The target was an HTH cro/C1-type domain-containing protein from Azospirillaceae.

Target sequence: MLPSASQIRAGRGLLGWSRTELASRAGVSSKTLQLIEDEAVNPRASTLEALGRALAKGGVLFLIHSKSGGEGVRRALSEDPELE

Starting binder sequence: PLRELRSYAEEVLEARTRDAFRRAVDDFAELIARLARELGSEELKTDLGDLLDDFGNAVGSSDPSEEARREISRMAREMIEKLAAA

Backbone model:
């Protein structure tokens, strides 16, 4: 599945990652990620897949439109490290 | 804007360090992205996507090879030609 710019932004936000951190994990520059999130570039599918894999390794699930809900992102259920 | 873009493309070709290479590519990409948006050019956005993917493959090395500098600079100049013809 190829994540949208919105899903990338939201997933990065869920993990609390800076653009620099996600970019490093996905093997792209911070500027490249900025342009993708701003929809200022049409990236190759391989670039989007790398971003999606990095977010998935961080614990993000990408949700497609279905009867149970629309497109979105959420955290994986197990091993949630979140504490306020 | 064409003069600045040509200067960035030359900087890419001449960049011997990773940091100089990254800066030149980032500056080029920022300006191209802005111009592609203003012109409504999906072709330039796609060309930039291709350039940035190839750049990303090179950014993990210490310093850019001559081959990487030439290829990224060539892609940059092709986009400049499209802008000049528009």
């Amino acid at each position: 599945m190829l994540p949208s710019a919105s899903q990338i932004r939201a997933g990065r936000g869920l993990l609390g990652w800076s653009r620099t951190e996600l970019a490093s994990r996905a093997g792209v520059s911070s500027k490249t990620l900025q342009l993708i999130e701003d929809e200022a570039v049409n990236p190759r599918a391989s670039t989007l897949e790398a971003l999606g894999r990095a977010l998935a390794k961080g614990g993000v699930l990408f949700l497609i439109h279905s009867k149970s809900g629309g497109e979105g992102v959420r955290r994986a259920l197990s091993e949630d490290p979140e504490l306020e | 804007p064409l003069r600045e873009l040509r200067s960035y493309a030359e900087e890419v070709l001449e960049a011997r360090t990773r940091d100089a290479f990254r800066r030149a590519v980032d500056d080029f990409a920022e300006l191209i992205a802005r111009l592609a948006r203003e012109l409504g050019s999906e072709e330039l956005k796609t060309d930039l996507g291709d350039l940035l993917d190839d750049f990303g493959n090179a950014v993990g090395s210490s310093d850019p090879s001559e081959e990487a500098r030439r290829e990224i600079s060539r892609m940059a100049r092709e986009m400049i030609e499209k802008l000049a013809a528009a």

All structures and effects on binding were computed, and none has been tested by experiment.

## Step 1: K45R

From what the model said, K45R likely diminished binding. In the binder's third helix, K45 lay against target A40, V41 and N42 and formed hydrogen bonds with the backbones of E39 and N42. Arginine kept these contacts and added a hydrogen bond to N42, so the contacts did not explain the decline. The starting design remained the baseline.

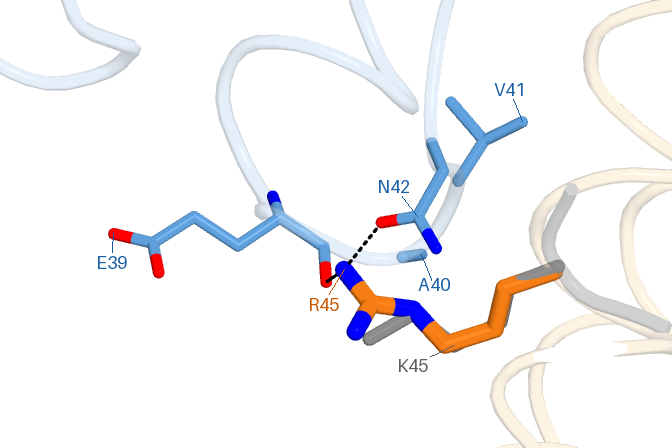
K45R beside target E39, A40, V41 and N42, with the old side chain in gray, the new one in orange and target residues in blue. Dashes in these pictures mark polar contacts in a single prediction; the discussion ignores those that don't recur across predictions.

## Step 2: G56A

Variant G56A was predicted to be affinity-enhancing. G56, in the third helix, only grazed target G27, whereas alanine also brushed V28. Elsewhere, binder R22 came to rest against target S29, and binder E30 against target K31. The added methyl group may have steadied the helix while filling a little space at the interface. This variant became the baseline.

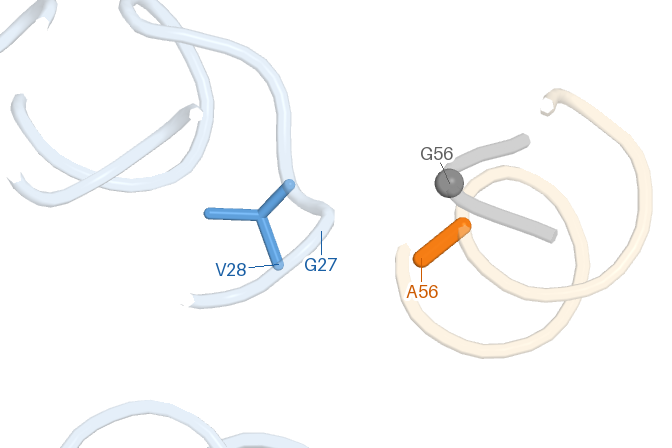
G56A near target G27 and V28.

## Step 3: A33V

A33V in the binder was expected to weaken binding severely. A33, in the second helix, had nestled against target L35, but with valine no reliable complex emerged. A branched side chain was probably too large for this spot, and valine also suits helices less well than alanine. The swap was discarded.

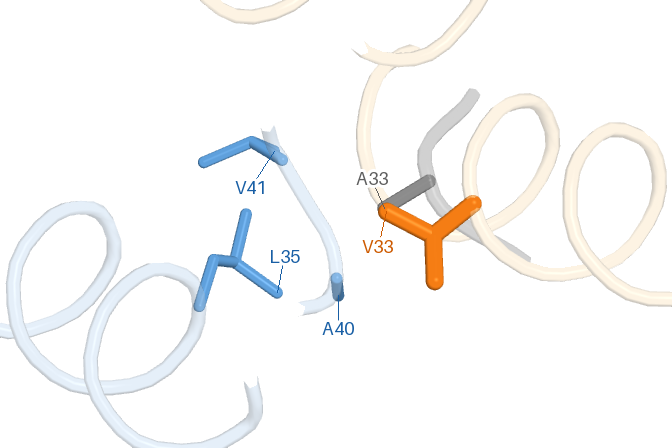
A33V with target L35, A40 and V41.

## Step 4: K45Y

According to the model, K45Y likely reduced binding greatly. The lysine's contacts along target E39 to N42 gave way to an uncertain binding arrangement. Tyrosine replaced a flexible, positively charged chain with a rigid, neutral ring, which may have fitted poorly along this loop and its acidic E39. The baseline kept K45.

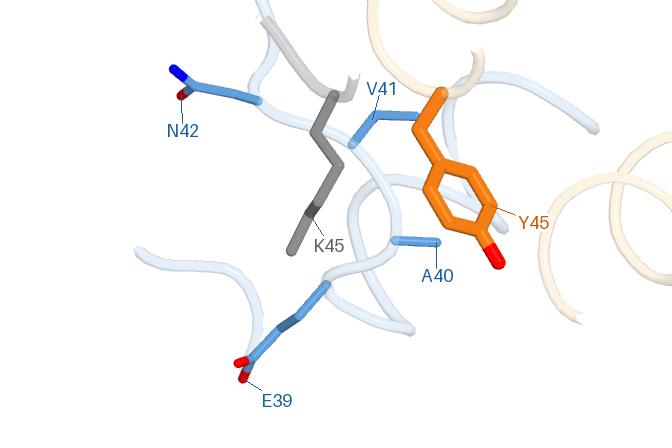
K45Y beside target E39, A40, V41 and N42.

## Step 5: A29S

The prediction classed A29S as affinity-preserving. Alanine and serine alike made only glancing contact with target L35 from the second helix, although binder A33 lost its packing against L35. A small polar group seemed tolerable here but brought no clear benefit, and the baseline was unchanged.

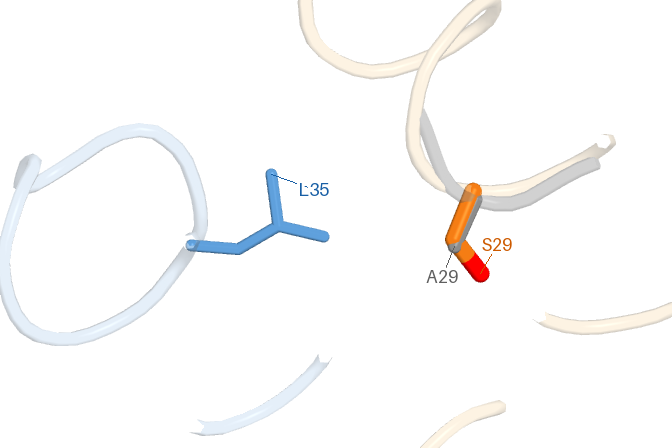
A29S near target L35.

## Step 6: L52F

Placing L52F in the binder sharply weakened predicted binding. L52 had pressed against target T32 from the third helix, and with phenylalanine the binder could not be placed with confidence. Both side chains are hydrophobic, which suggested that the size or shape of the ring was the difficulty. Leucine was retained.

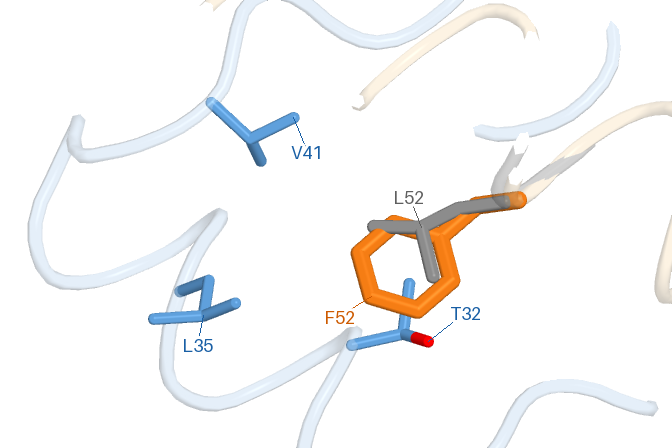
L52F with target T32, L35 and V41.

## Step 7: G40D

In the model, G40D had little or no effect on binding. This position lay in a binder loop, and neither glycine nor aspartate made lasting contact with the target. The new charge apparently had no partner to attract or repel, and the swap was not carried forward.

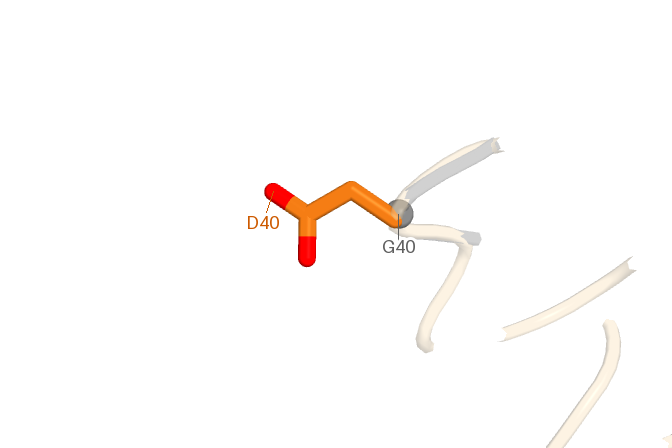
G40D, with no target residue close enough to be drawn.

## Step 8: L52N

Variant L52N was computed to be strongly affinity-lowering. Where leucine had packed against target T32, asparagine yielded no dependable complex. Its polar amide was probably a poor substitute for a nonpolar surface against the threonine's methyl group. Together with L52F, this suggested that both shape and hydrophobicity mattered. The baseline stood.

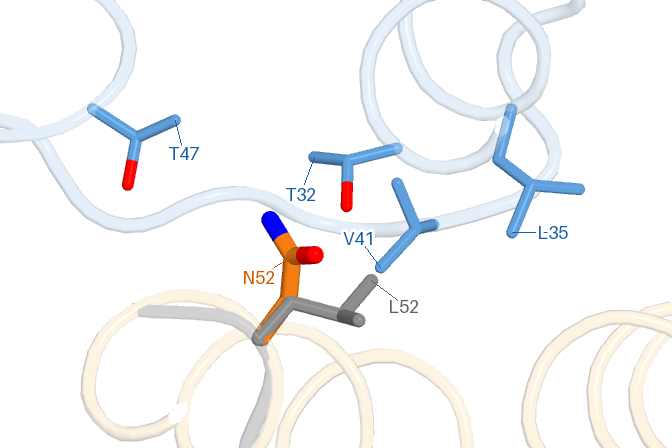
L52N, laid onto the earlier design's pose, with target T32, L35, V41 and T47.

## Step 9: F55L

F55L in the binder was predicted to weaken binding. F55, in the third helix, touched target S29 only lightly, and leucine made no consistent target contact at all. The aromatic ring may have supplied reach that the smaller side chain lacked. The baseline kept phenylalanine.

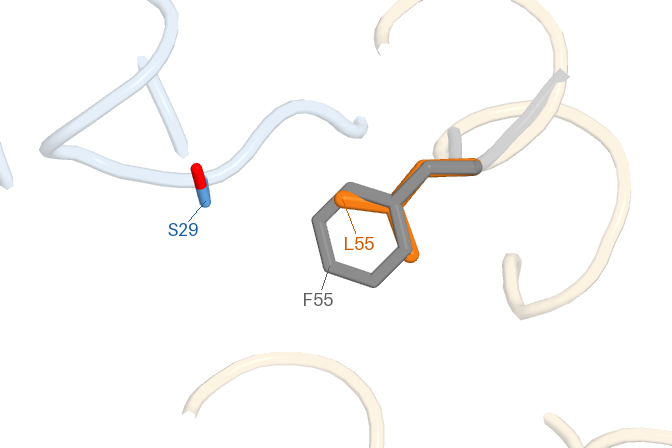
F55L near target S29.

## Step 10: M75R

The model indicated that M75R likely diminished binding. M75, in the fourth helix, had no persistent contact with the target, but arginine brought a positive charge close to target R44. Repulsion between the two was a plausible cause, showing how a position outside the contact surface could still matter. The swap was dropped.

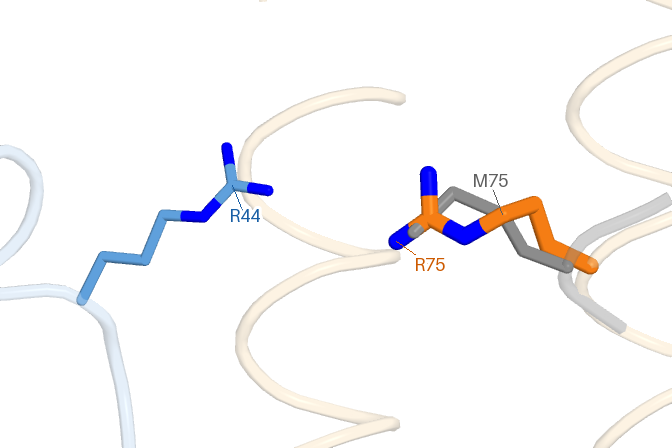
M75R near target R44.

## Step 11: L52E

Variant L52E was predicted to lower affinity substantially. The leucine contact with target T32 was again replaced by an unresolved binding arrangement. Burying a carboxylate is costly because it must shed its surrounding water, so charge probably suited this site no better than the amide of L52N. L52 stayed in the baseline.

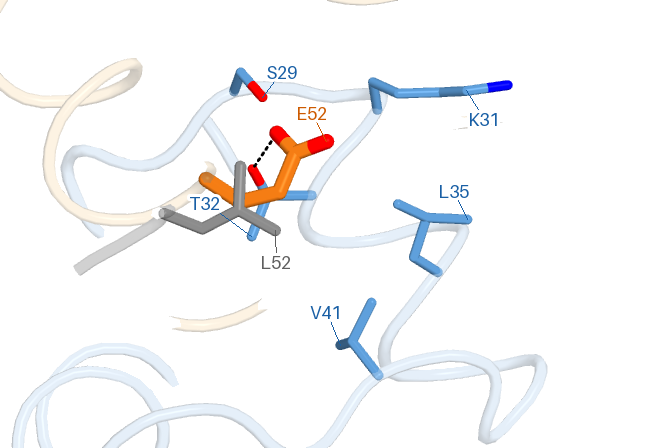
L52E with target S29, K31, T32, L35 and V41.

## Step 12: G49E

G49E in the binder was expected to cause a large loss of binding. G49, in the third helix, skimmed the target loop at V41, N42, P43 and R44. With glutamate, no trustworthy complex was obtained. Although R44 offered an opposite charge, the helix probably passed too close to the loop to admit a side chain. Glycine was retained.

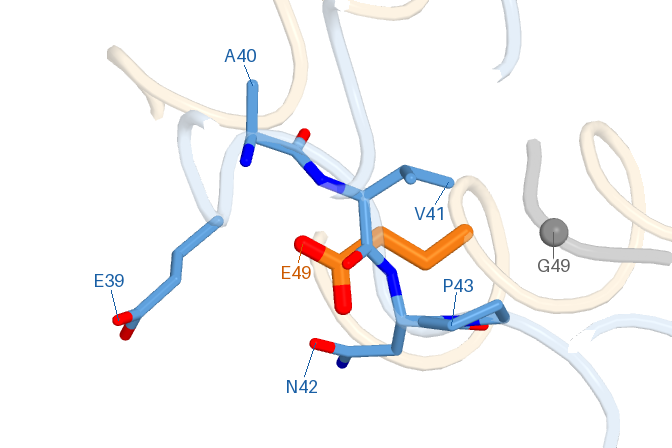
G49E, laid onto the earlier design's pose, with target E39, A40, V41, N42 and P43.

## Step 13: E30D

Judging from the model, E30D likely reduced binding. In the second helix, aspartate preserved both the packing and the salt bridge that glutamate had made with target K31. Binder E42 gained a backbone hydrogen bond to target N42, but binder R22 and D26 lost their packing and hydrogen bond, respectively, with target S29, and binder A33 lost its hold on target L35. Maintaining the salt bridge with a shorter chain may have shifted the helix. The baseline kept E30.

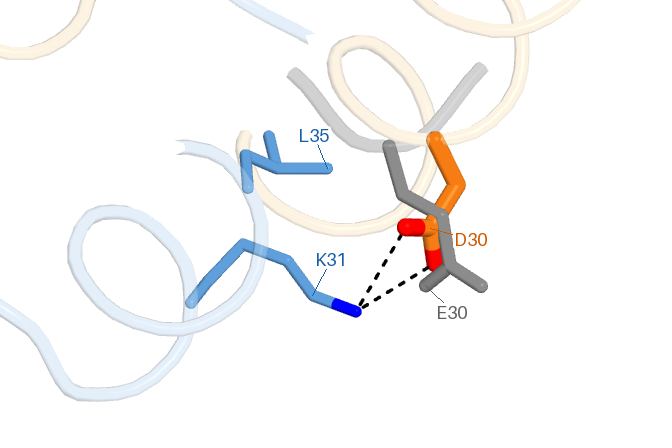
E30D with target K31 and L35.

## Step 14: G49V

The prediction marked G49V as strongly affinity-lowering. Glycine had allowed a close approach to target V41 through R44, whereas valine left the binder without a convincing placement. Since an uncharged residue fared as poorly as glutamate, crowding seemed a likelier cause than charge. The swap was discarded.

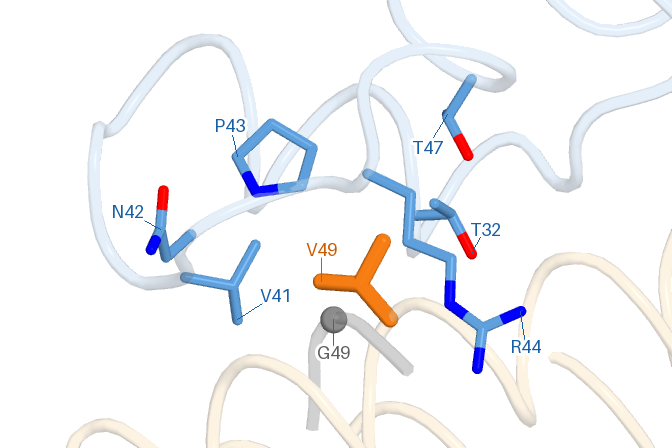
G49V with target T32, V41, N42, P43, R44 and T47.

## Step 15: K45Q

Introducing K45Q into the binder greatly weakened predicted binding. No well-defined complex remained to compare with the lysine's contacts along target E39 to N42. Glutamine is flexible and can form hydrogen bonds, but it is shorter and neutral. Arginine had been the least damaging replacement, suggesting that this site favored a long, positively charged chain. The baseline was unchanged.

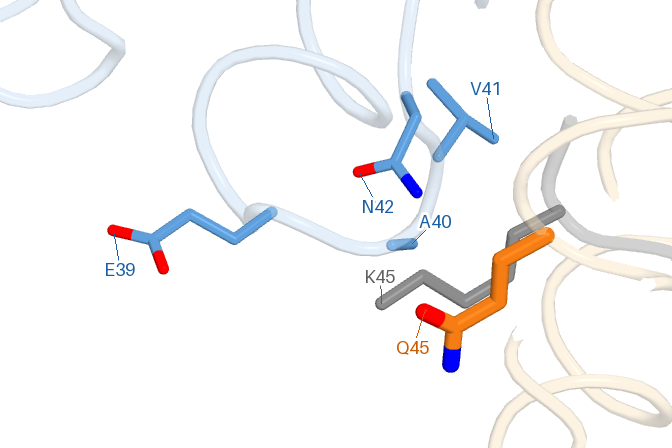
K45Q beside target E39, A40, V41 and N42.

## Step 16: V59L

From what the model said, V59L likely enhanced binding. V59, in the loop after the third helix, had no regular target contact, while the longer leucine reached target S29. Binder F55 and A56 also settled against target S29 and V28, respectively, although binder R22 lost its packing on S29. The extra reach apparently tightened this edge of the interface. V59L joined G56A in the baseline.

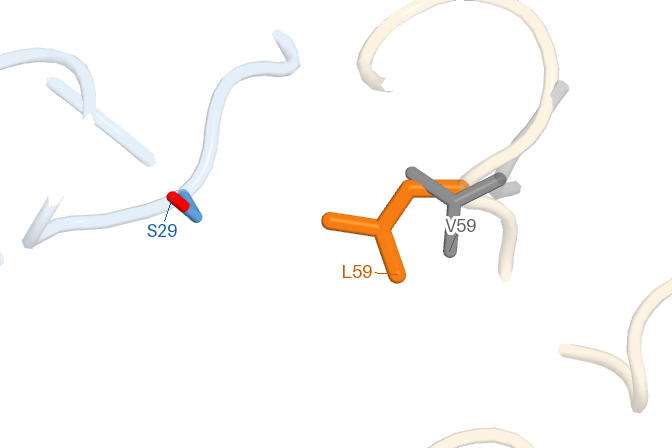
V59L near target S29.

## Step 17: G49A

Variant G49A was computed to lower affinity markedly. Alanine still brushed target V41, N42 and P43, but no longer R44. Binder E42 gained a backbone hydrogen bond to target N42, while binder D26 lost its hydrogen bond to target S29, and binder E30 and D50 lost their packing against target K31 and R44, respectively. Even a methyl group seemed enough to disturb the fit across the interface. G49 was kept.

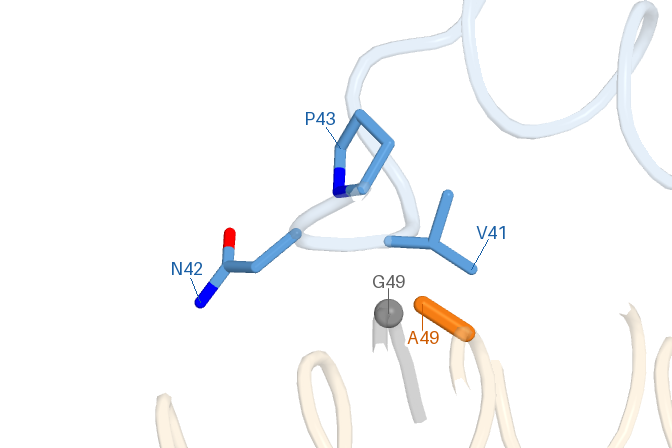
G49A with target V41, N42 and P43.

## Step 18: F55Y

F55Y in the binder was predicted to leave binding essentially as it was. Tyrosine lay against target S29 as phenylalanine had, though binder A56 lost its packing against target V28. Read alongside F55L, this suggested that the ring was the useful feature and that a hydroxyl added little. The baseline retained F55.

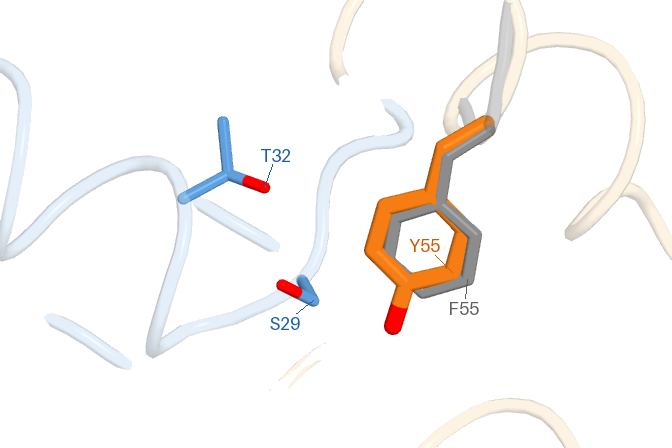
F55Y with target S29 and T32.

## Step 19: K45Y

Applied to the baseline that now carried V59L, K45Y again likely reduced binding greatly, according to the model. As in step 4, tyrosine gave no credible complex in place of the lysine's contacts with target E39 to N42. The gain near target S29 evidently could not compensate, and the swap was dropped.

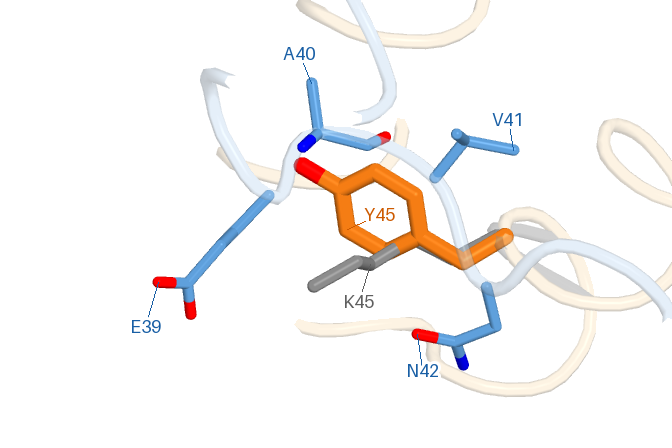
K45Y, laid onto the earlier design's pose, with target E39, A40, V41 and N42.

## The final design and the target's preferences

The best design carried G56A and V59L. It was predicted to bind far better than the starting design, with a confidently modeled interface.

Final binder sequence: PLRELRSYAEEVLEARTRDAFRRAVDDFAELIARLARELGSEELKTDLGDLLDDFANALGSSDPSEEARREISRMAREMIEKLAAA

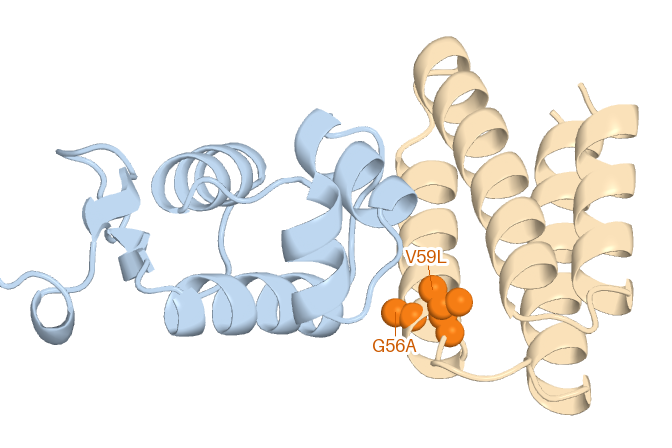
The whole final complex, with the target in pale blue, the binder in pale orange and the side chains that differ from the start as orange spheres.

The predictions favored an interface carried mainly by the binder's third helix, with lysine at 45 along target E39 to N42, glycine at 49 against the target loop, and leucine at 52 against target T32. Every replacement tried at these positions lowered predicted binding. Around them, binder E42 and T46 formed hydrogen bonds to target N42, L48 packed against target V41, and the acidic D50 and D53 met target R44, although no swap probed these residues.

In the second helix, the predictions favored a small alanine at 33 against target L35, and glutamate over aspartate at 30 opposite target K31. The gains came from modestly larger nonpolar side chains near target G27 to S29, namely alanine at 56 and leucine at 59, beside an aromatic ring at 55. The features to avoid, by these predictions, were added bulk at 33 or 49, an aromatic or polar residue at 52, loss of the positive charge at 45, and a new positive charge near target R44.